# Reshaping a helical minibinder for NHP2-like protein 1

The starting design is a 63-residue minibinder that lays two helices against NHP2-like protein 1, a eukaryotic RNA-binding protein. Every structure and binding effect described here is computed rather than measured.

Target sequence: MTAESDVNPKAYPLADATLTKTILDLVQQAANYKQLRKGANEATKTLNRGIAEFIVMAADAEPLEIILHLPLLCEDKNVPYVFVRSKQALGRACGVSRPVIATSVTIKEGSQLKPQIQSVQMAIERLLNVSVLRSRHKYYFKFYI

Starting binder: MLTKEEEIEYLKRLYLELKYSMYAFMEYDPGQSEEDKKEYKEILESAKKKYFKKIEEIKKENE

Predicted complex (target, then binder):
């Protein structure tokens, strides 16, 4: 992850290139299946309403501070969350021609995407838990950042 | 391992971080309706109640 030296350290966890491709492909499919909400406002509302499967954010949001409530809400609601490097790439995956800094893949009963969603959720949870395993105090780590 | 006092301070700080970040979001993002802002303030109130309930539980456990 040496290329991530330009990434704001608060954009945690950051997906590697392989996971990013998997996430963005799933986001595109979620848009096609109408299981996607785009934008920080929509993502925030899905978390509050309990309909988010996982949240994807862009590490190059400017300023990043406008989406940093989302990791905290995700922790509060026990929802997986992850950053990708590029708001442009996230926008393209959402099917729009402008950057998107946050999106929510939503719960849909009977969804054909459920296996892929669960796989991504597990991969994200592994990223979140690796930092905790190296530190006994995951709240301390997030607190310090 | 955190002392109970450290855990209480962590929970207070966690709420303040959420509050600050939500206000930054509400002030900066131009796409929000007034209904959205009302919902976001309700999120903060709910989180405040949740975190301070946990703080009170920790204080009782210390006894």
């Amino acid at each position: 992850m040496t290329a991530e030296s330009d990434v704001n350290p608060k954009a945690y966890p950051l997906a590697d290139a392989t996971l990013t491709k998997t996430i963005l492909d799933l986001v595109q499919q979620a848009a096609n299946y109408k299981q996607l909400r785009k934008g920080a406002n929509e993502a925030t509302k899905t978390l509050n309403r309990g309909i988010a499967e996982f949240i994807v954010m862009a590490a190059d949001a400017e300023p990043l501070e406008i989406i940093l409530h989302l990791p905290l809400l995700c922790e509060d609601k026990n929802v997986p969350y992850v950053f990708v490097r590029s708001k442009q790439a996230l926008g393209r995956a959402c099917g729009v021609s402008r950057p998107v800094i946050a999106t929510s893949v939503t719960i849909k009963e009977g969804s054909q995407l459920k296996p892929q969603i669960q796989s991504v959720q597990m991969a994200i949870e592994r990223l979140l838990n690796v930092s905790v395993l190296r530190s006994r105090h995951k709240y301390y780590f997030k607190f310090y950042i | 391992m955190l002392t109970k006092e450290e855990e209480i301070e962590y929970l207070k700080r966690l709420y303040l971080e959420l509050k600050y970040s939500m206000y930054a979001f509400m002030e900066y993002d131009p796409g929000q309706s007034e209904e959205d802002k009302k919902e976001y303030k309700e999120i903060l109130e709910s989180a405040k109640k949740k975190y301070f309930k946990k703080i009170e539980e920790i204080k009782k456990e210390n006894e």

On the binder's first helix, Leu18, Ser21, Met22 and Phe25 cover a patch around the target's His69, while Tyr28 rests on target Pro63 and Ile66. The second helix is more polar, pairing Asp36, Glu39 and Lys50 with target Lys45, Arg49 and Asp76, respectively. Each candidate makes replacements in the template, the best binder so far, and is compared with it.

## 1. Phe25→Thr and Lys50→Phe

Computed binding goes down sharply. In the template, Phe25 lies against target Ala40, Asn41, Thr44 and His69, and Lys50 forms a salt bridge with target Asp76. Threonine is much smaller and phenylalanine uncharged, so either could explain why no reliable pose emerges.

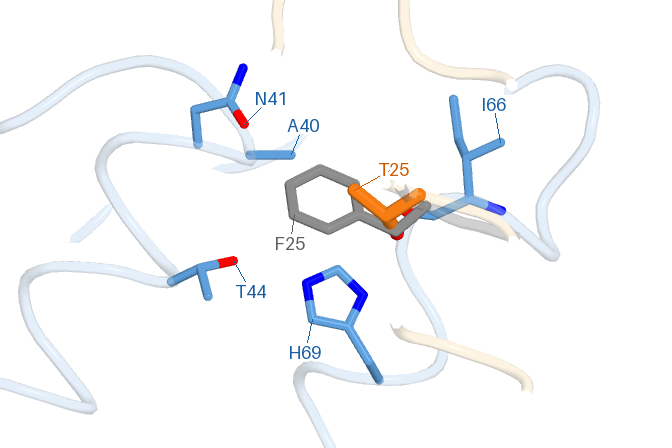
Phe25→Thr laid onto the template's pose, with the old side chain gray, the new one orange, and target Ala40, Asn41, Thr44 and His69 blue. In every panel, a dashed line is a polar contact in that particular model; a bond that most other predictions lack is treated as absent in the text.

## 2. Met22→Leu

This replacement is predicted to be harmless, with no clear gain. Leucine touches target His69 as methionine does, suggesting that either hydrophobic side chain serves. Binder Phe25 and Asp36 lose some packing, and the template stays.

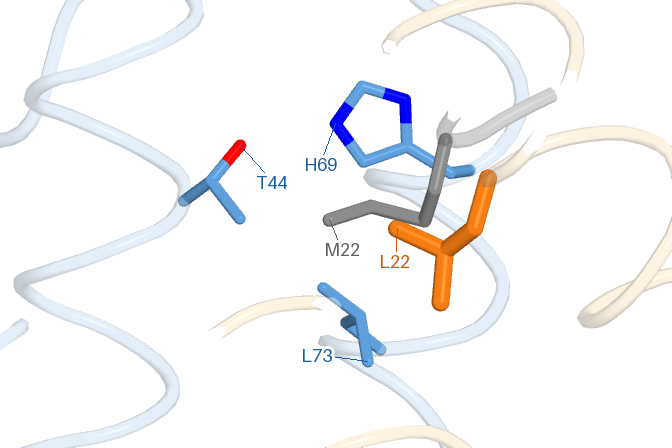
Met22→Leu near target Thr44, His69 and Leu73.

## 3. Phe25→Ile and Tyr40→Ile

The pair is predicted to be very harmful. Tyr40, on the second helix, normally hydrogen-bonds to target Asn41 and leans on Thr44. Isoleucine has no hydroxyl for that bond and replaces neither flat ring, but without a dependable pose the cause is uncertain.

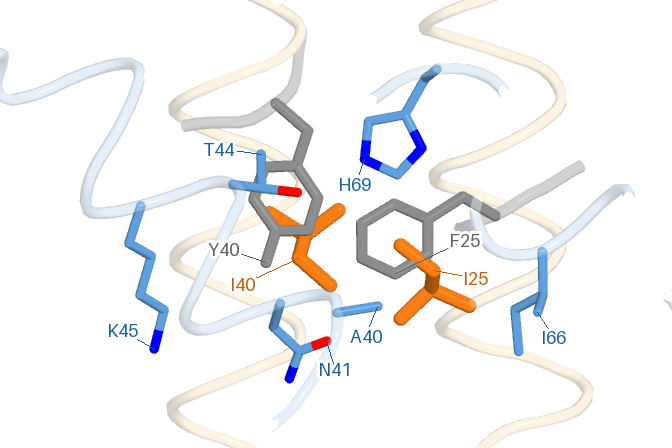
Phe25→Ile and Tyr40→Ile near target Asn41, Thr44 and His69.

## 4. Phe25→Tyr

This candidate is predicted to bind far worse, and its placement is unresolved. Only a hydroxyl is added, so the space between target Ala40, Thr44 and His69 may not accept a longer ring side chain.

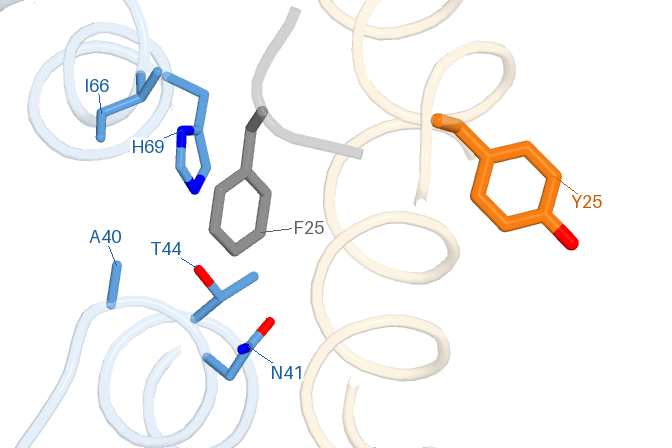
Phe25→Tyr laid onto the template's pose, near target Ala40, Thr44 and His69.

## 5. Tyr28→Met and Asp36→Ile

Computed binding falls steeply. The candidate gives up both the ring resting on target Pro63 and Ile66 and the charge paired with target Lys45. No trustworthy complex results, and either loss could be responsible.

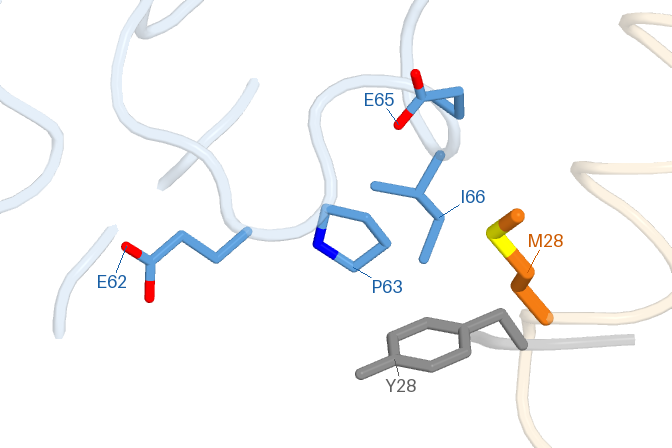
Tyr28→Met near target Pro63 and Ile66.

## 6. Asp29→Pro and Lys50→Ala

Together these are predicted to be very harmful. Asp29, in the connecting loop, only grazes target Asn41, but proline could constrain the backbone. Alanine cannot keep the salt bridge to target Asp76. The pose is too uncertain to separate these explanations.

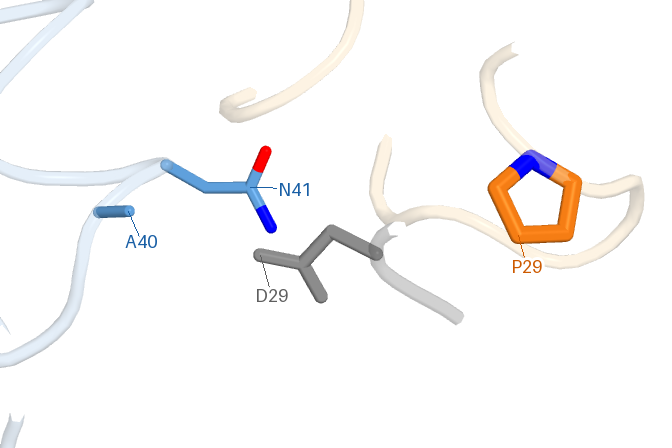
Asp29→Pro laid onto the template's pose, near target Ala40 and Asn41.

## 7. Tyr51→Arg

The candidate is predicted to bind worse. On the second helix, tyrosine's hydrogen bond to target Asp76 becomes a salt bridge. That sounds attractive, but a flexible, charged side chain may fit here less well than a rigid ring.

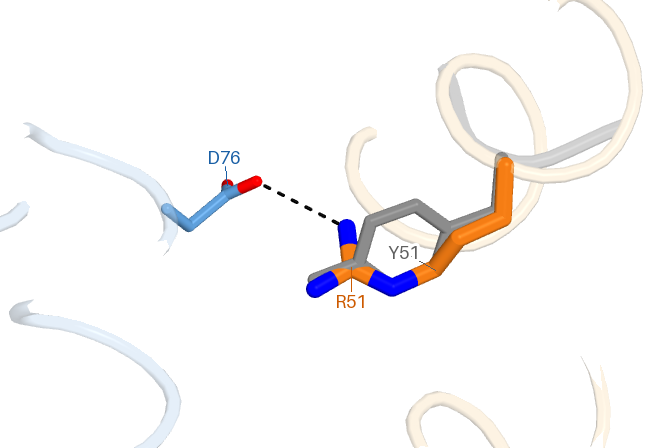
Tyr51→Arg beside target Asp76.

## 8. Phe25→His

Computed binding goes up, and this candidate becomes the template. Histidine keeps target Ala40 and Asn41, exchanging Thr44 and His69 for Ile66. Binder Tyr20 and Ser21 now engage target Glu65, and Leu2 reaches target Tyr139, although Tyr40 loses its hydrogen bonds to target Asn41. A smaller, polar ring may let the first helix settle more closely.

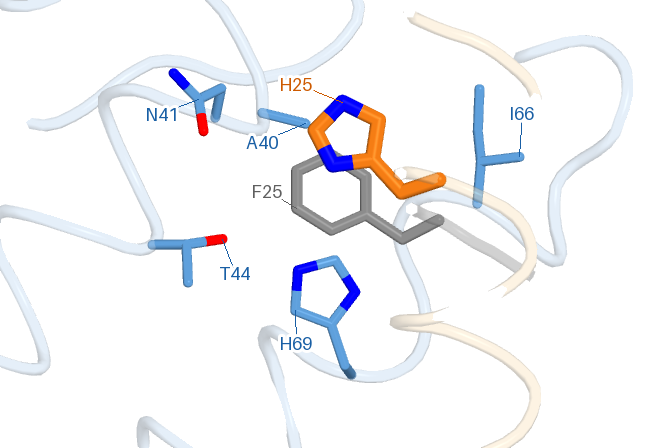
Phe25→His among target Ala40, Asn41, Thr44, Ile66 and His69.

## 9. Gln32→Tyr

This replacement is predicted to be very harmful. In the loop, glutamine hydrogen-bonds to target Asn41, whereas tyrosine merely touches it. Binder Asp36 also loses contact with that asparagine. Despite new contacts elsewhere, the ring seems a poor substitute for an amide.

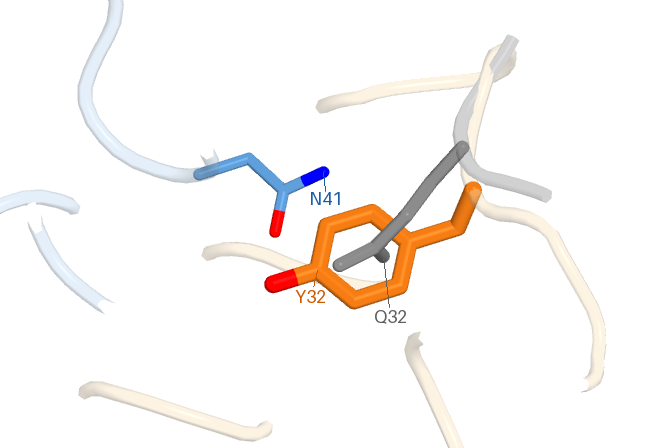
Gln32→Tyr beside target Asn41.

## 10. Leu14→Met and Leu18→Lys

Computed binding drops heavily, leaving no credible pose. On the first helix, Leu14 only brushes target Leu72, while Leu18 nestles against target His69, Leu72 and Leu73. Burying a charge there is a plausible problem, though methionine may contribute.

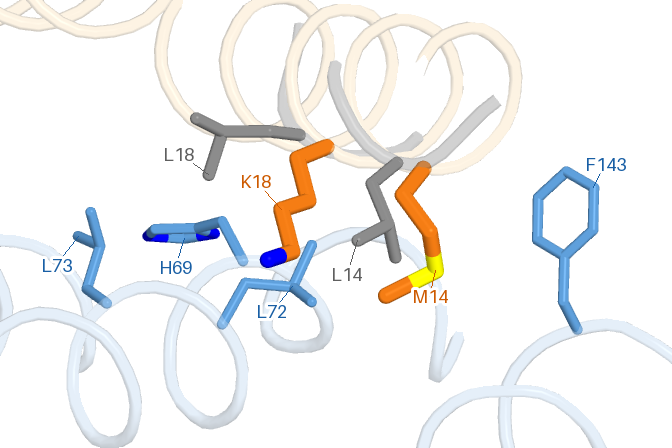
Leu14→Met and Leu18→Lys laid onto the template's pose, near target His69, Leu72 and Leu73.

## 11. Leu2→Met and Leu14→Arg

The pair is predicted to be helpful and becomes the template. Arg14 packs against target Leu72, hydrogen-bonds to its backbone and forms salt bridges with target Glu75 and Asp76. Binder Tyr51 engages Asp76 too, while Met2, near the chain's start, gives up target Tyr139. Arginine's match to the acidic patch is the likelier explanation, but neither replacement is tested alone.

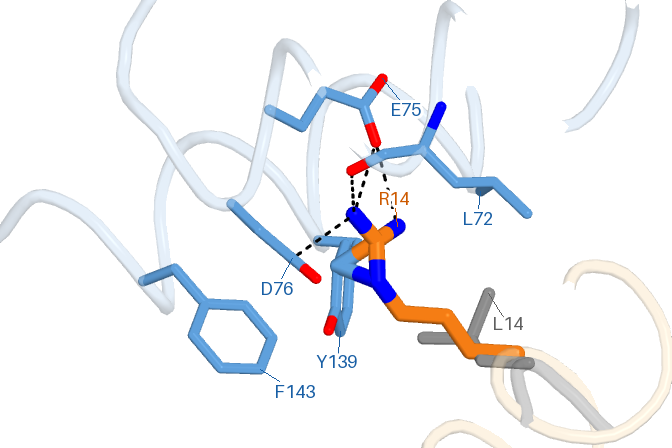
Leu14→Arg near target Leu72, Glu75 and Asp76.

## 12. Tyr40→Arg

Computed binding goes down. Tyrosine packs against target Asn41 and Thr44 and now hydrogen-bonds to Thr44. Arginine offers only a hydrogen bond to Asn41, and binder Gln32 loses its hold there. The ring's packing probably matters.

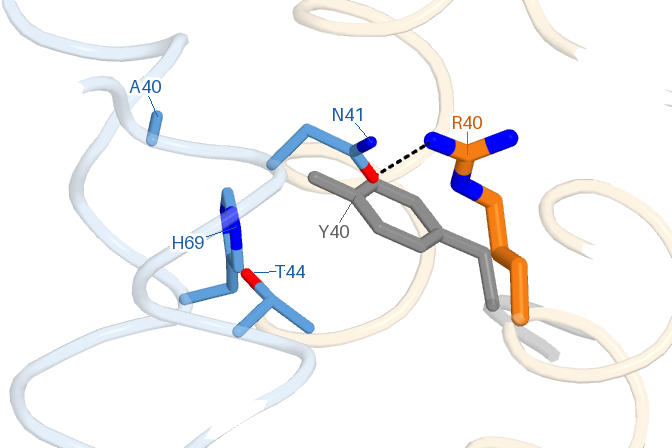
Tyr40→Arg near target Asn41 and Thr44.

## 13. Leu18→Val and Tyr40→Thr

This candidate is predicted to bind much worse and cannot be placed reliably. Both side chains shrink, potentially leaving gaps over target Leu72 and Leu73 and beside Thr44. Their separate effects are unknown.

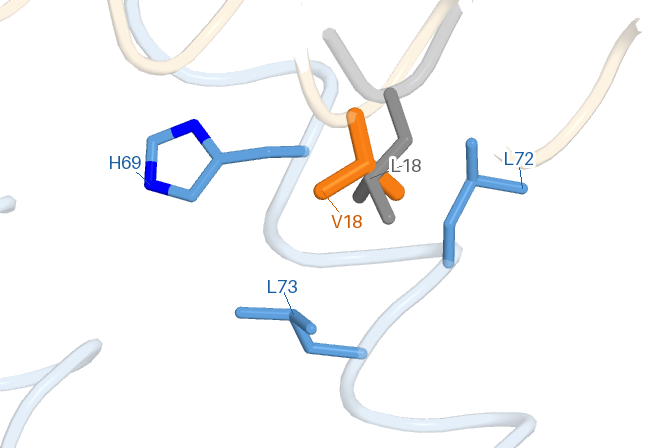
Leu18→Val near target His69, Leu72 and Leu73.

## 14. Leu18→Ala and Glu39→Phe

These replacements are predicted to be very harmful. Alanine removes most of leucine's hydrophobic surface, while phenylalanine cannot reproduce Glu39's hydrogen bond to target Asn48 or salt bridge to Arg49. With no settled pose, either remains a suspect.

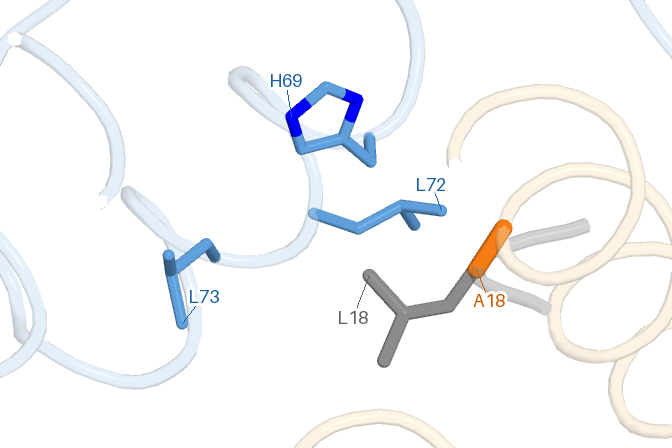
Leu18→Ala near target His69, Leu72 and Leu73.

## 15. Ile43→Met and Lys54→Gln

Computed binding goes far down. On the second helix, methionine keeps isoleucine's contacts with target Asn48 and Leu73 and adds Thr44, while neither residue at 54 steadily touches the target. The binder shifts, and its Tyr20 and Ser21 lose contacts with target Glu65. The longer side chain may displace it, though Gln54 cannot be excluded.

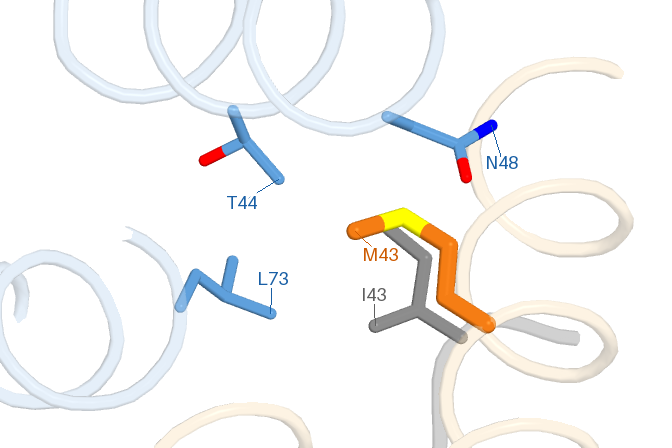
Ile43→Met near target Thr44, Asn48 and Leu73.

## 16. Tyr10→Trp and His25→Ile

The candidate is predicted to bind far worse. Early in the first helix, tryptophan trades target Tyr139 for Arg136 and Tyr140. Ile25 keeps target Ile66 but loses Ala40 and Asn41. That loss fits a preference for a compact ring, although both replacements could matter.

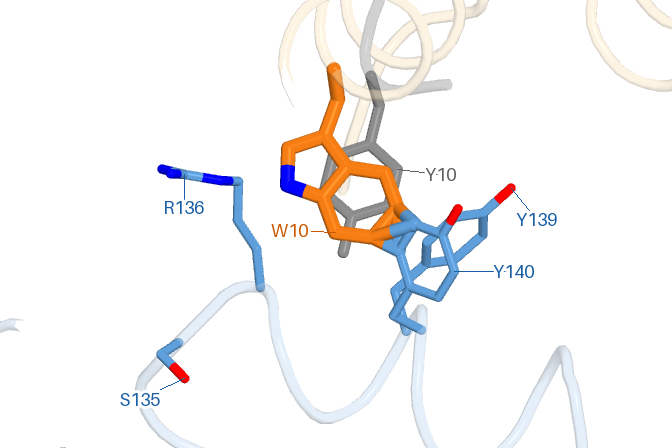
Tyr10→Trp near target Arg136, Tyr139 and Tyr140.

## 17. Tyr51→Ile

This replacement is predicted to be very harmful. Tyrosine touches and hydrogen-bonds to target Asp76, whereas isoleucine makes no lasting target contact. Binder Ser21 and Gln32 lose hydrogen bonds too. Tyrosine's reach and hydroxyl probably help anchor this end.

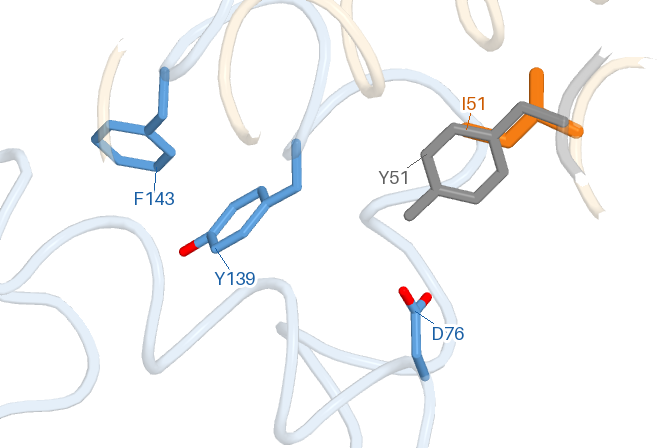
Tyr51→Ile near target Asp76, Tyr139 and Phe143.

## 18. Ile43→Leu

Computed binding falls sharply. Leucine touches the same target residues, Asn48 and Leu73, so local contacts do not explain the drop. Elsewhere, binder Tyr20 loses target Glu65 and His25 trades target Ile66 for His69, suggesting that branching at 43 affects how the binder sits.

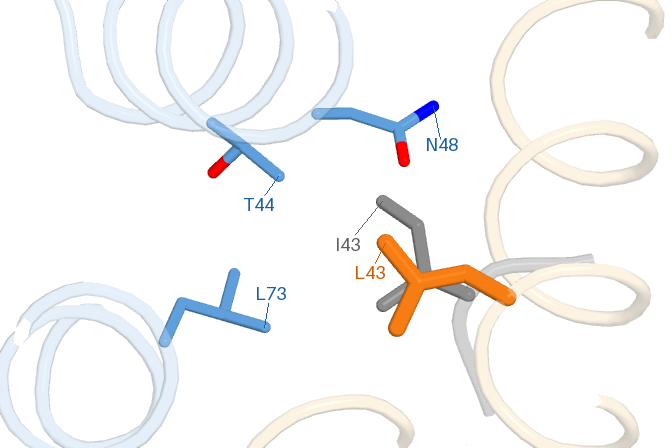
Ile43→Leu near target Thr44, Asn48 and Leu73.

## 19. Arg14→Glu

The candidate is predicted to bind much worse. Glutamate still touches target Leu72, but the backbone hydrogen bond and salt bridges vanish, and its negative charge sits near target Glu75. Binder Tyr51 also lets go of target Asp76. Lost attraction and added repulsion are the likely causes.

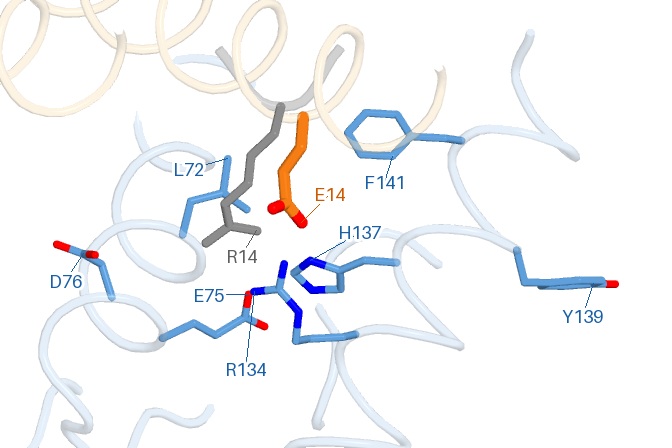
Arg14→Glu near target Leu72, Glu75 and Asp76.

## The resulting design

The best design is candidate 11, carrying Leu2→Met, Leu14→Arg and Phe25→His. It is predicted to bind far better than the start, with a confidently modelled interface.

Final binder: MMTKEEEIEYLKRRYLELKYSMYAHMEYDPGQSEEDKKEYKEILESAKKKYFKKIEEIKKENE

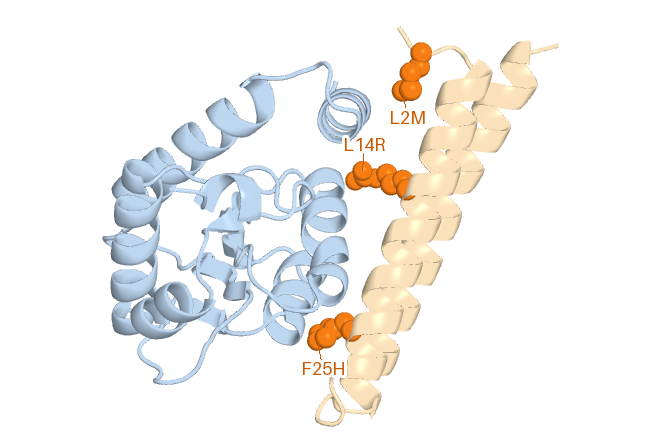
The final complex, with the target pale blue, the binder pale orange and the changed side chains as orange spheres.

## What this target wants

The predictions favor a hydrophobic center with well-matched polar edges. At the center, binder Leu18 and Ile43 meet target Leu73, while methionine or leucine at 22 covers target His69. Isoleucine is preferred at 43, where even leucine is costly. Keeping Leu18 looks prudent, though it is only ever changed alongside another position. At 25, histidine's compact ring beats phenylalanine, and tyrosine is best avoided.

The target's acidic Glu75 and Asp76 favor arginine over glutamate at binder position 14, with Tyr51 and Lys50 alongside. Charge alone is not enough, since arginine is predicted to bind worse than tyrosine at both 40 and 51.

Around target Asn41 and Thr44, the models favor Gln32's amide and Tyr40's ring and hydroxyl. Binder Asp36 and Glu39 complement target Lys45 and Arg49, and Tyr28 covers target Pro63 and Ile66, though their individual importance is untested. Above all, the predictions argue against placing negative charge by the acidic patch or giving up the hydrogen-bonding side chains at 32 and 51.